Scientist: The target is the CRISPR-associated endoribonuclease Cas2, and the binder is a nanobody set against a site of strands, helices and loops. Both are numbered sequentially, without an antibody scheme.

Target: MQTLVVYDIPSDKIRNRVAEACKDYGLDRIQWSAFLGELTHNRRGELALRLRRTLGREDGSIHIYPICDKDFGLRTEIGTLDPSRLARKGEGEGDTGEDPAAAGRA

Starting nanobody: EVQLVESGGGLVQAGGSLRLSCAASGFTISTFNTYWYRQAPGKEREWVAAILISGLTLYADSVKGRFTISRDNSKNTVYLQMNSLKPEDTAVYYCNVVRFPDDRHRLEYWGQGTQVTVSS

Co-folded model of the target and the binder:
């Protein structure tokens, strides 16, 4: 069953560990703090326990949504075409991977 | 240099098929989530399909069962196979790639689009 994990966690260290847990379970990052992928009931329960331990007593919240196939098929995605992000000659993806809006310190 | 180029559009009769390509150069497409969008004249852009880094494929309800997205890493290209085309599939089709190297960085590129026209 498709599983959406979203979180809001102030601590960089804990937030990164949450992201790594999601990746270890085969989820894809689809937003800065959102992961999506297919998990069995048991695997989703295992992930939930791992995320509970990872957050511990730190500030933040984690939401885990199982989505049935019918409702998952109703999803839509909305994106804006940004002319500054059209692929252009002379620009690579960059070895840095930094957000272009984050001051370009890559 | 970074390029993301759609191709394979054209004029086709209803019920026909087309295969769109989204070819990347200057970066490795399999390290990005890839999205297909389309925009018909006078309409808002709508999402069509996606293939995520893991290989998970996702489809809008309006194209499910007719369109298939796939990735060929050896050619650094994502494909959209479009079958059983209908006049309402007429649009400019755009390829978009997105990667989140971490929780503070987002890399995104758009292609310039390829026209698909389905005549009745």
């Amino acid at each position: 069953m498709q599983t959406l994990v979203v979180y809001d966690i102030p601590s960089d260290k804990i937030r990164n560990r949450v992201a790594e847990a999601c990746k270890d379970y085969g989820l894809d990052r689809i937003q800065w703090s959102a992961f999506l992928g297919e998990l069995t009931h048991n695997r989703r329960g295992e992930l939930a326990l791992r995320l509970r331990r990872t957050l511990g007593r730190e500030d933040g919240s984690i939401h885990i949504y199982p989505i049935c196939d019918k409702d998952f098929g109703l999803r839509t995605e909305i994106g804006t075409l940004d002319p500054s992000r059209l692929a252009r000659k002379g620009e690579g993806e960059g070895d840095t991977g930094e957000d272009p809006a984050a001051a370009g310190r890559a | 240099e970074v390029q993301l180029v759609e191709s394979g559009g054209g004029l086709v009769q209803a019920g026909g098929s087309l295969r769109l390509s989204c070819a990347a150069s200057g970066f490795t497409i399999s390290t990005f989530n890839t999205y297909w969008y389309r925009q018909a004249p006078g309409k808002e852009r709508e999402w069509v399909a996606a293939i995520l880094i893991s290989g998970l494929t996702l489809y809008a309800d309006s194209v499910k069962g007719r369109f298939t997205i796939s990735r060929d890493n050896s050619k650094n290209t994502v494909y959209l196979q479009m079958n059983s085309l209908k006049p309402e599939d007429t649009a400019v089709y755009y390829c978009n790639v997105v990667r989140f190297p971490d929780d503070r960085h987002r890399l995104e590129y758009w292609g310039q689009g390829t026209q698909v026209t389905v005549s009745s």

Colleague: Every structure and binding effect here is computed rather than measured. Each step mutates the reference, meaning the best nanobody so far.

Scientist: Is Leu52→Phe with Leu56→Pro a gain, a loss or neutral?

Colleague: A predicted loss. In CDR2, Leu52 rests against target Asp28 and Leu56 against target Gly37. The variant has no reliable pose, so crowding by the ring or backbone strain from proline is only a guess.

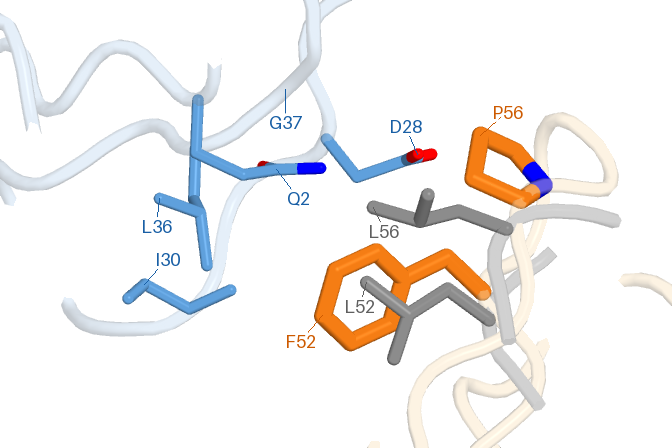
Leu52→Phe and Leu56→Pro near target Asp28 and Gly37, with old side chains gray, new ones orange and target residues blue. Each close-up shows one of several predicted models, with close polar atoms joined by dashes; a bond that most other predictions lack is treated as absent in the text.

Scientist: Is Phe27→Leu with Leu52→Ser likely to hurt the interaction?

Colleague: Yes, it is predicted to. Phe27 in CDR1 has no lasting target contact, while serine may be too small to replace Leu52 against target Asp28. The pose is uncertain, and either mutation could be responsible.

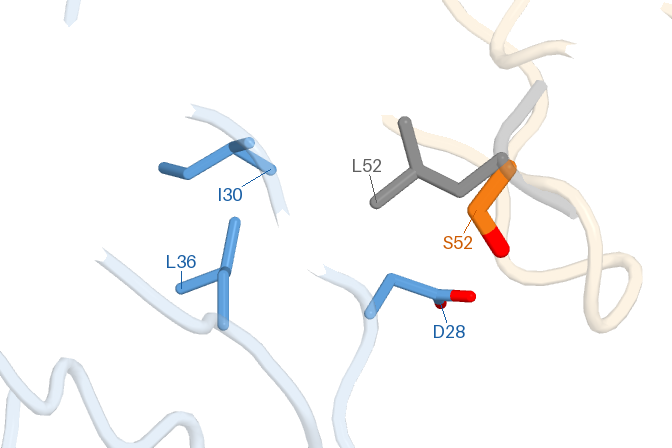
Leu52→Ser laid onto the reference pose, near target Asp28 and Ile30.

Scientist: Does Tyr109→Ile gain or lose affinity?

Colleague: Neither; predicted affinity is about the same, so the reference stays. This CDR3 tyrosine hydrogen-bonds to the backbone of target Gly92. Isoleucine holds no steady contact and the pose shifts, suggesting that bond is dispensable.

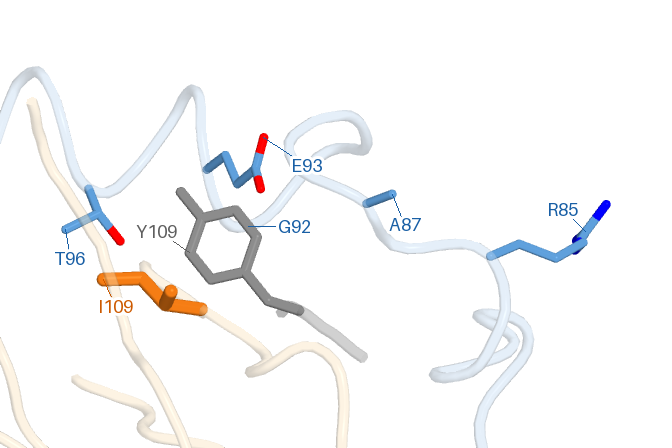
Tyr109→Ile near target Gly92 and Glu93.

Scientist: How does Asp102→Glu with Arg104→Leu stack up against the reference?

Colleague: Behind it, as modelled. In CDR3, Asp102 only grazes target Arg29 and Trp32, and Arg104 target Asp12 and Trp32. The variant cannot be placed reliably, and such faint contacts don't explain the loss.

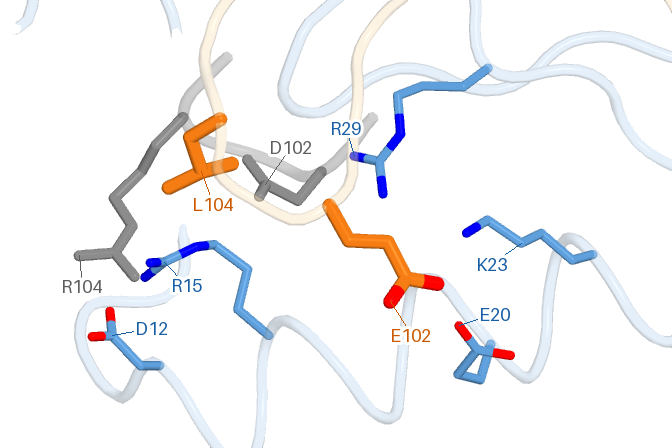
Asp102→Glu and Arg104→Leu laid onto the reference pose, near target Asp12 and Arg29.

Scientist: Is Leu58→Phe with Asp102→Ser likely to make the binder stickier?

Colleague: No, it is expected to be less sticky. Leu58 in CDR2 makes a hydrophobic contact with target Phe72. A bulkier ring may fit poorly, but the pose is unresolved and the serine could also matter.

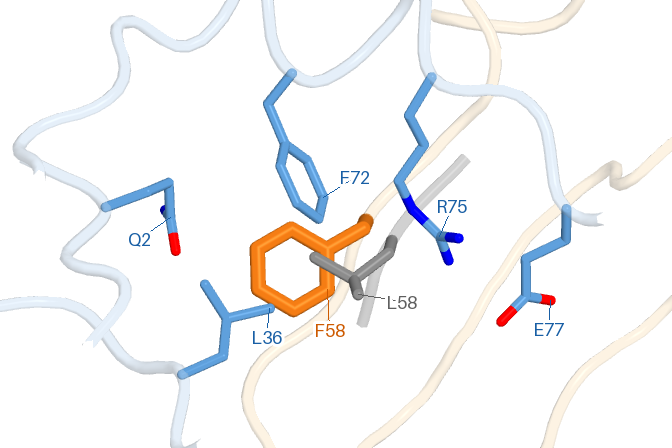
Leu58→Phe near target Phe72 and Arg75.

Scientist: How would you label Asp103→Ser with Arg106→Gly?

Colleague: A computed loss. In CDR3, Asp103 forms a salt bridge with target Arg15, while Arg106 brushes target Trp32 and Pro100. No dependable pose emerges, but serine lacks the charge for that bridge, and glycine may loosen the loop.

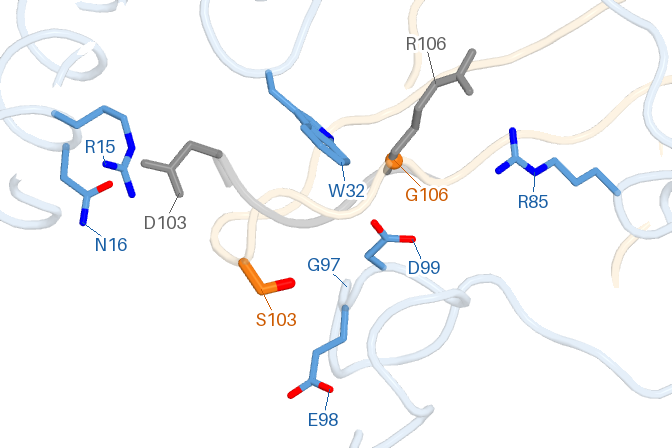
Asp103→Ser and Arg106→Gly laid onto the reference pose, near target Arg15 and Trp32.

Scientist: Would Thr31→Arg hurt the interaction?

Colleague: No, predicted binding stays about the same. Thr31 in CDR1 has no stable partner, whereas arginine forms a salt bridge with target Asp99 in a shifted pose. The cost of shedding water may offset the attraction. It isn't kept.

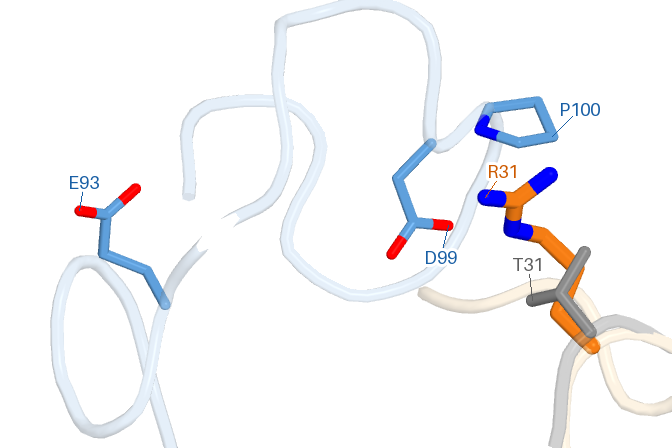
Thr31→Arg near target Asp99.

Scientist: Tell me whether Ile53→Tyr with His105→Arg gains or loses affinity.

Colleague: It loses predicted affinity. Ile53 in CDR2 skims target Asp28, and His105 in CDR3 skims target Trp32 and Glu98. With no trustworthy pose for the larger replacements, the cause is unclear.

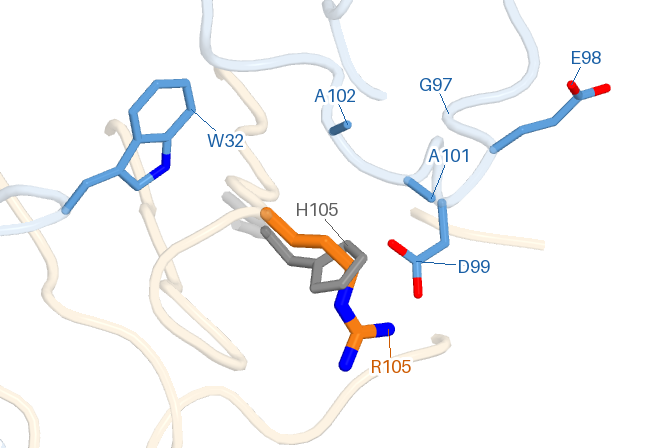
His105→Arg near target Trp32 and Glu98.

Scientist: Where does Phe100→Tyr with Asp102→Gln stand against the reference?

Colleague: Behind it in the predictions. Phe100 in CDR3 lies along target Arg29, Ile30, Gln31 and Trp32. An added hydroxyl could be awkward there, although the pose is uncertain and Asp102 changes too.

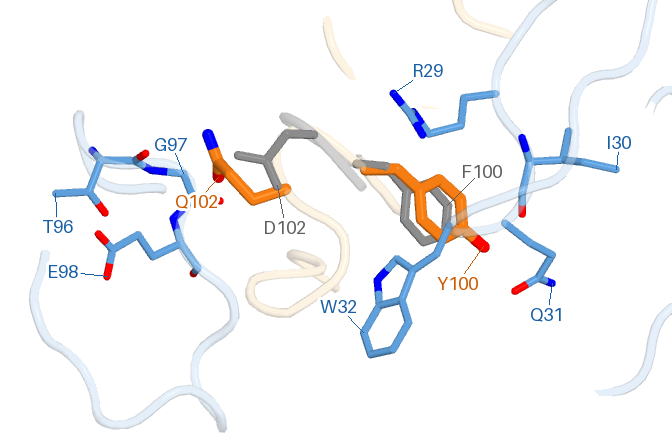
Phe100→Tyr and Asp102→Gln laid onto the reference pose, near target Arg29 through Trp32.

Scientist: Does Asn33→Arg make the binder stickier?

Colleague: No, it is modelled as less sticky. Asn33 in CDR1 hydrogen-bonds to the backbone of target Arg29. Arginine yields no convincing pose, perhaps because it is too long for that spot or brings positive charge near the target's arginine.

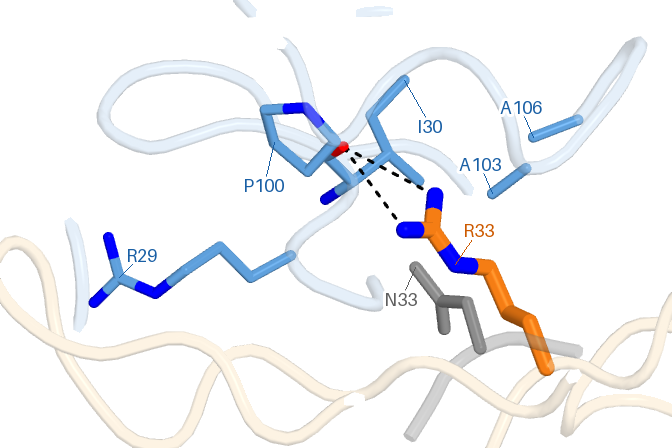
Asn33→Arg near target Arg29 and Ile30.

Scientist: Gain, loss or neutral for Tyr35→Lys with Leu107→Trp?

Colleague: A predicted gain, and this becomes the reference. Lys35 in CDR1 keeps tyrosine's packing against target Glu77 and adds a salt bridge to it. In CDR3, position 107 trades target Glu93 for Thr96 and Ala102, plausibly better company for a hydrophobic side chain. As the pose shifts, binder Phe100 gains a backbone hydrogen bond to target Arg29, and binder Asp103 packs against and hydrogen-bonds to target Tyr7. Neither mutation can take sole credit.

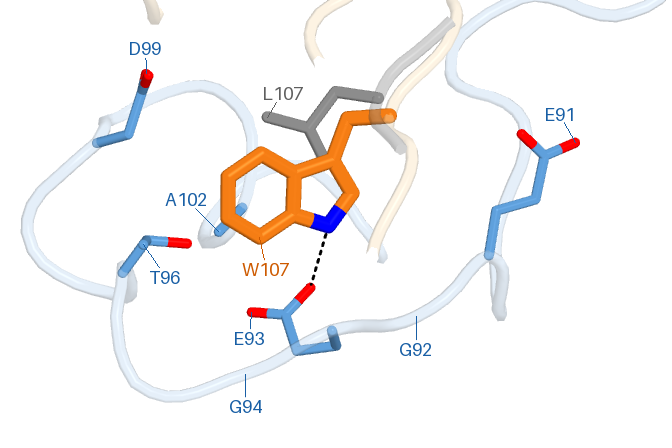
Leu107→Trp near target Glu93, Thr96 and Ala102.

Scientist: Is Glu108→Val likely to hurt?

Colleague: No, it is predicted to help greatly, and it is carried forward. Glu108 in CDR3 hardly reaches target Arg88 and Glu91. In a shifted pose, valine nestles against target Leu81, Asp82 and Pro83, and its backbone hydrogen-bonds with target Ser84. Binder Tyr37 also gains packing against target Thr80, and binder Val98 and Phe100 against Leu81, which binder Trp110 stops packing against. A compact, nonpolar side chain probably lets this target loop settle close, where glutamate would face the like charge of Asp82.

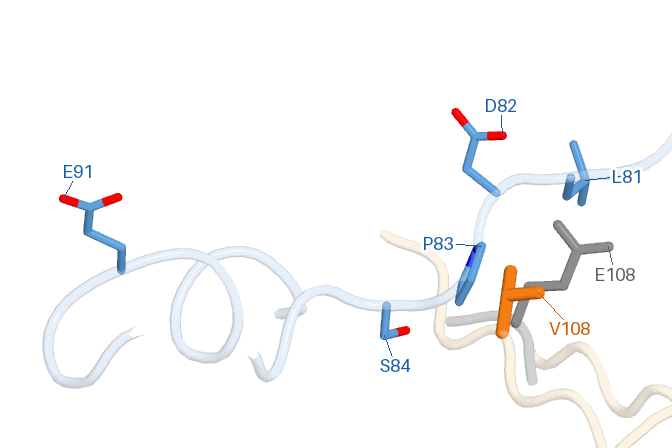
Glu108→Val near target Leu81 through Ser84.

Scientist: Does affinity rise or fall with Asn33→His and Ile53→Glu?

Colleague: Computed affinity rises, so both join the reference. His33 preserves the hydrogen bond to target Arg29's backbone and adds packing against target Asp28, so its compact ring may fit where arginine seemingly doesn't. Glu53 gives up Ile53's backbone hydrogen bond to Asp28 and puts a like charge beside it, which looks unfavorable. Binder Val98 and Phe100 also lose target Leu81, and binder Trp107 loses target Pro100. The contacts only partly explain the gain, and neither mutation is isolated.

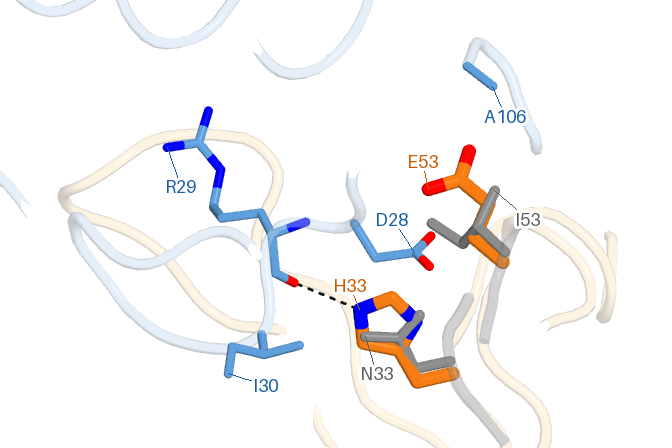
Asn33→His and Ile53→Glu near target Asp28 and Arg29.

Scientist: How does Leu52→Phe with Arg104→Gln compare with the reference?

Colleague: It trails in predicted binding. Arg104 by now forms a salt bridge with target Asp12, despite lying near target Arg15, and glutamine scarcely meets either. Phe52 reaches target Ile30 as well as Asp28, but binder His33 loses its packing there. Either loss might outweigh the added contact.

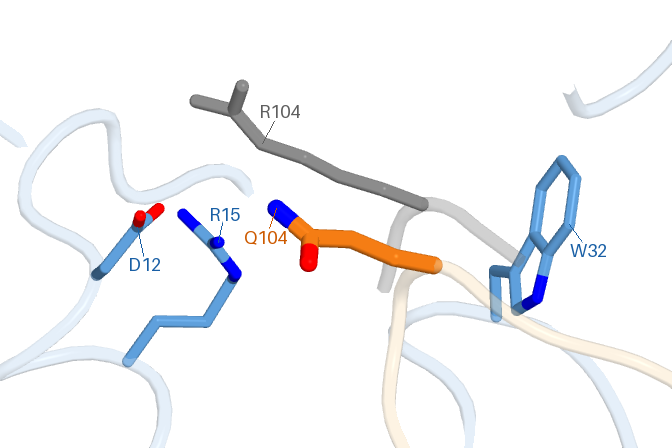
Arg104→Gln near target Asp12, Arg15 and Trp32.

Scientist: Would Arg106→Tyr make it stickier?

Colleague: No, weaker binding is expected. Arg106 leans on target Leu81, and its backbone hydrogen-bonds to target Ser84. Tyrosine touches target Trp32, Leu81, Ala87 and Arg88, but that bond disappears, as do binder Val108's bonds to Ser84. Wider packing apparently cannot repay the lost backbone pairing.

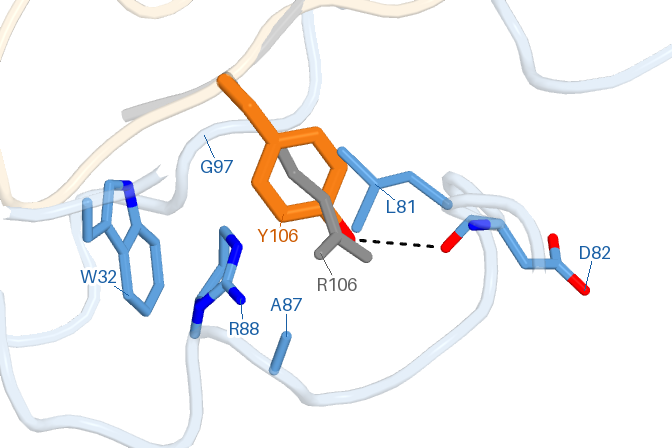
Arg106→Tyr, with the old binder laid onto the new pose, near target Trp32, Leu81 and Arg88.

Scientist: What label does Tyr109→Trp get?

Colleague: Neutral in the predictions, so tyrosine stays. Tyr109 now sits against target Leu86, and tryptophan meets target Pro100 instead, seemingly an even exchange of hydrophobic contacts.

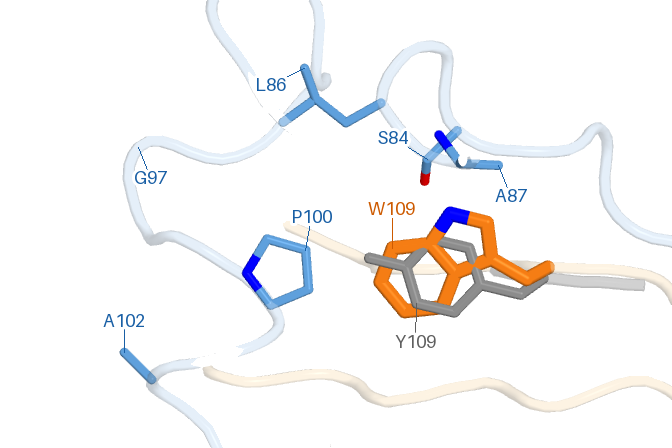
Tyr109→Trp near target Leu86 and Pro100.

Scientist: Does Phe32→Tyr with Asp103→Ser hurt the interaction?

Colleague: Yes, the predicted loss is large. Asp103 forms salt bridges with target Arg15 and Arg29, and hydrogen-bonds to target Tyr7 and the backbone of Ser33. Serine only touches and hydrogen-bonds to Arg15. In CDR1, Tyr32 gains a hydrogen bond to target Asp99 where phenylalanine has no steady partner, but the pose shifts and some bonding to target Ser84 goes. Losing the charged network is the likeliest cause, though serine is never tested alone.

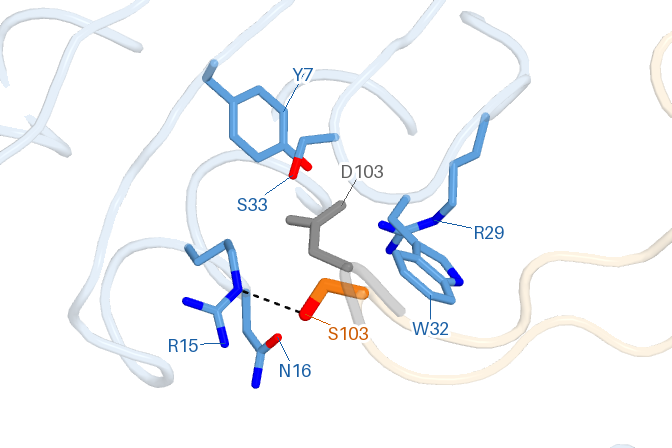
Asp103→Ser near target Tyr7, Arg15, Arg29 and Ser33.

Scientist: Which design is best overall?

Colleague: The one carrying Asn33→His, Tyr35→Lys, Ile53→Glu, Leu107→Trp and Glu108→Val. It is predicted to bind far better than the start, with a confidently modelled interface.

Its sequence: EVQLVESGGGLVQAGGSLRLSCAASGFTISTFHTKWYRQAPGKEREWVAAILESGLTLYADSVKGRFTISRDNSKNTVYLQMNSLKPEDTAVYYCNVVRFPDDRHRWVYWGQGTQVTVSS

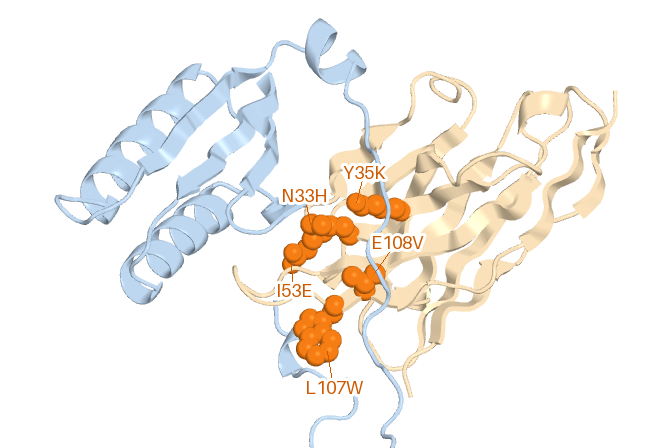
The final complex, with the target pale blue, the binder pale orange and the mutated side chains as orange spheres.

Scientist: What does this target want from a binder?

Colleague: The predictions most clearly favor a compact nonpolar residue at binder position 108, against target Leu81 through Pro83, with the backbone at 106 and 108 bonded to target Ser84. They also favor complementary charges: binder Asp103 by target Arg15 and Arg29, binder Arg104 by target Asp12, and binder Lys35 by target Glu77, though that evidence comes from paired mutations. The best model has a modestly sized hydrogen-bonding residue at binder position 33, with packing from Phe100, Trp107, Leu52 and Leu58.

On the binder, the predictions argue against arginine at 33, tyrosine at 106 and, less directly, removing the charge at 103. Position 109 looks tolerant, and a new contact seems to be worth little if it disrupts the charged network or backbone pairing.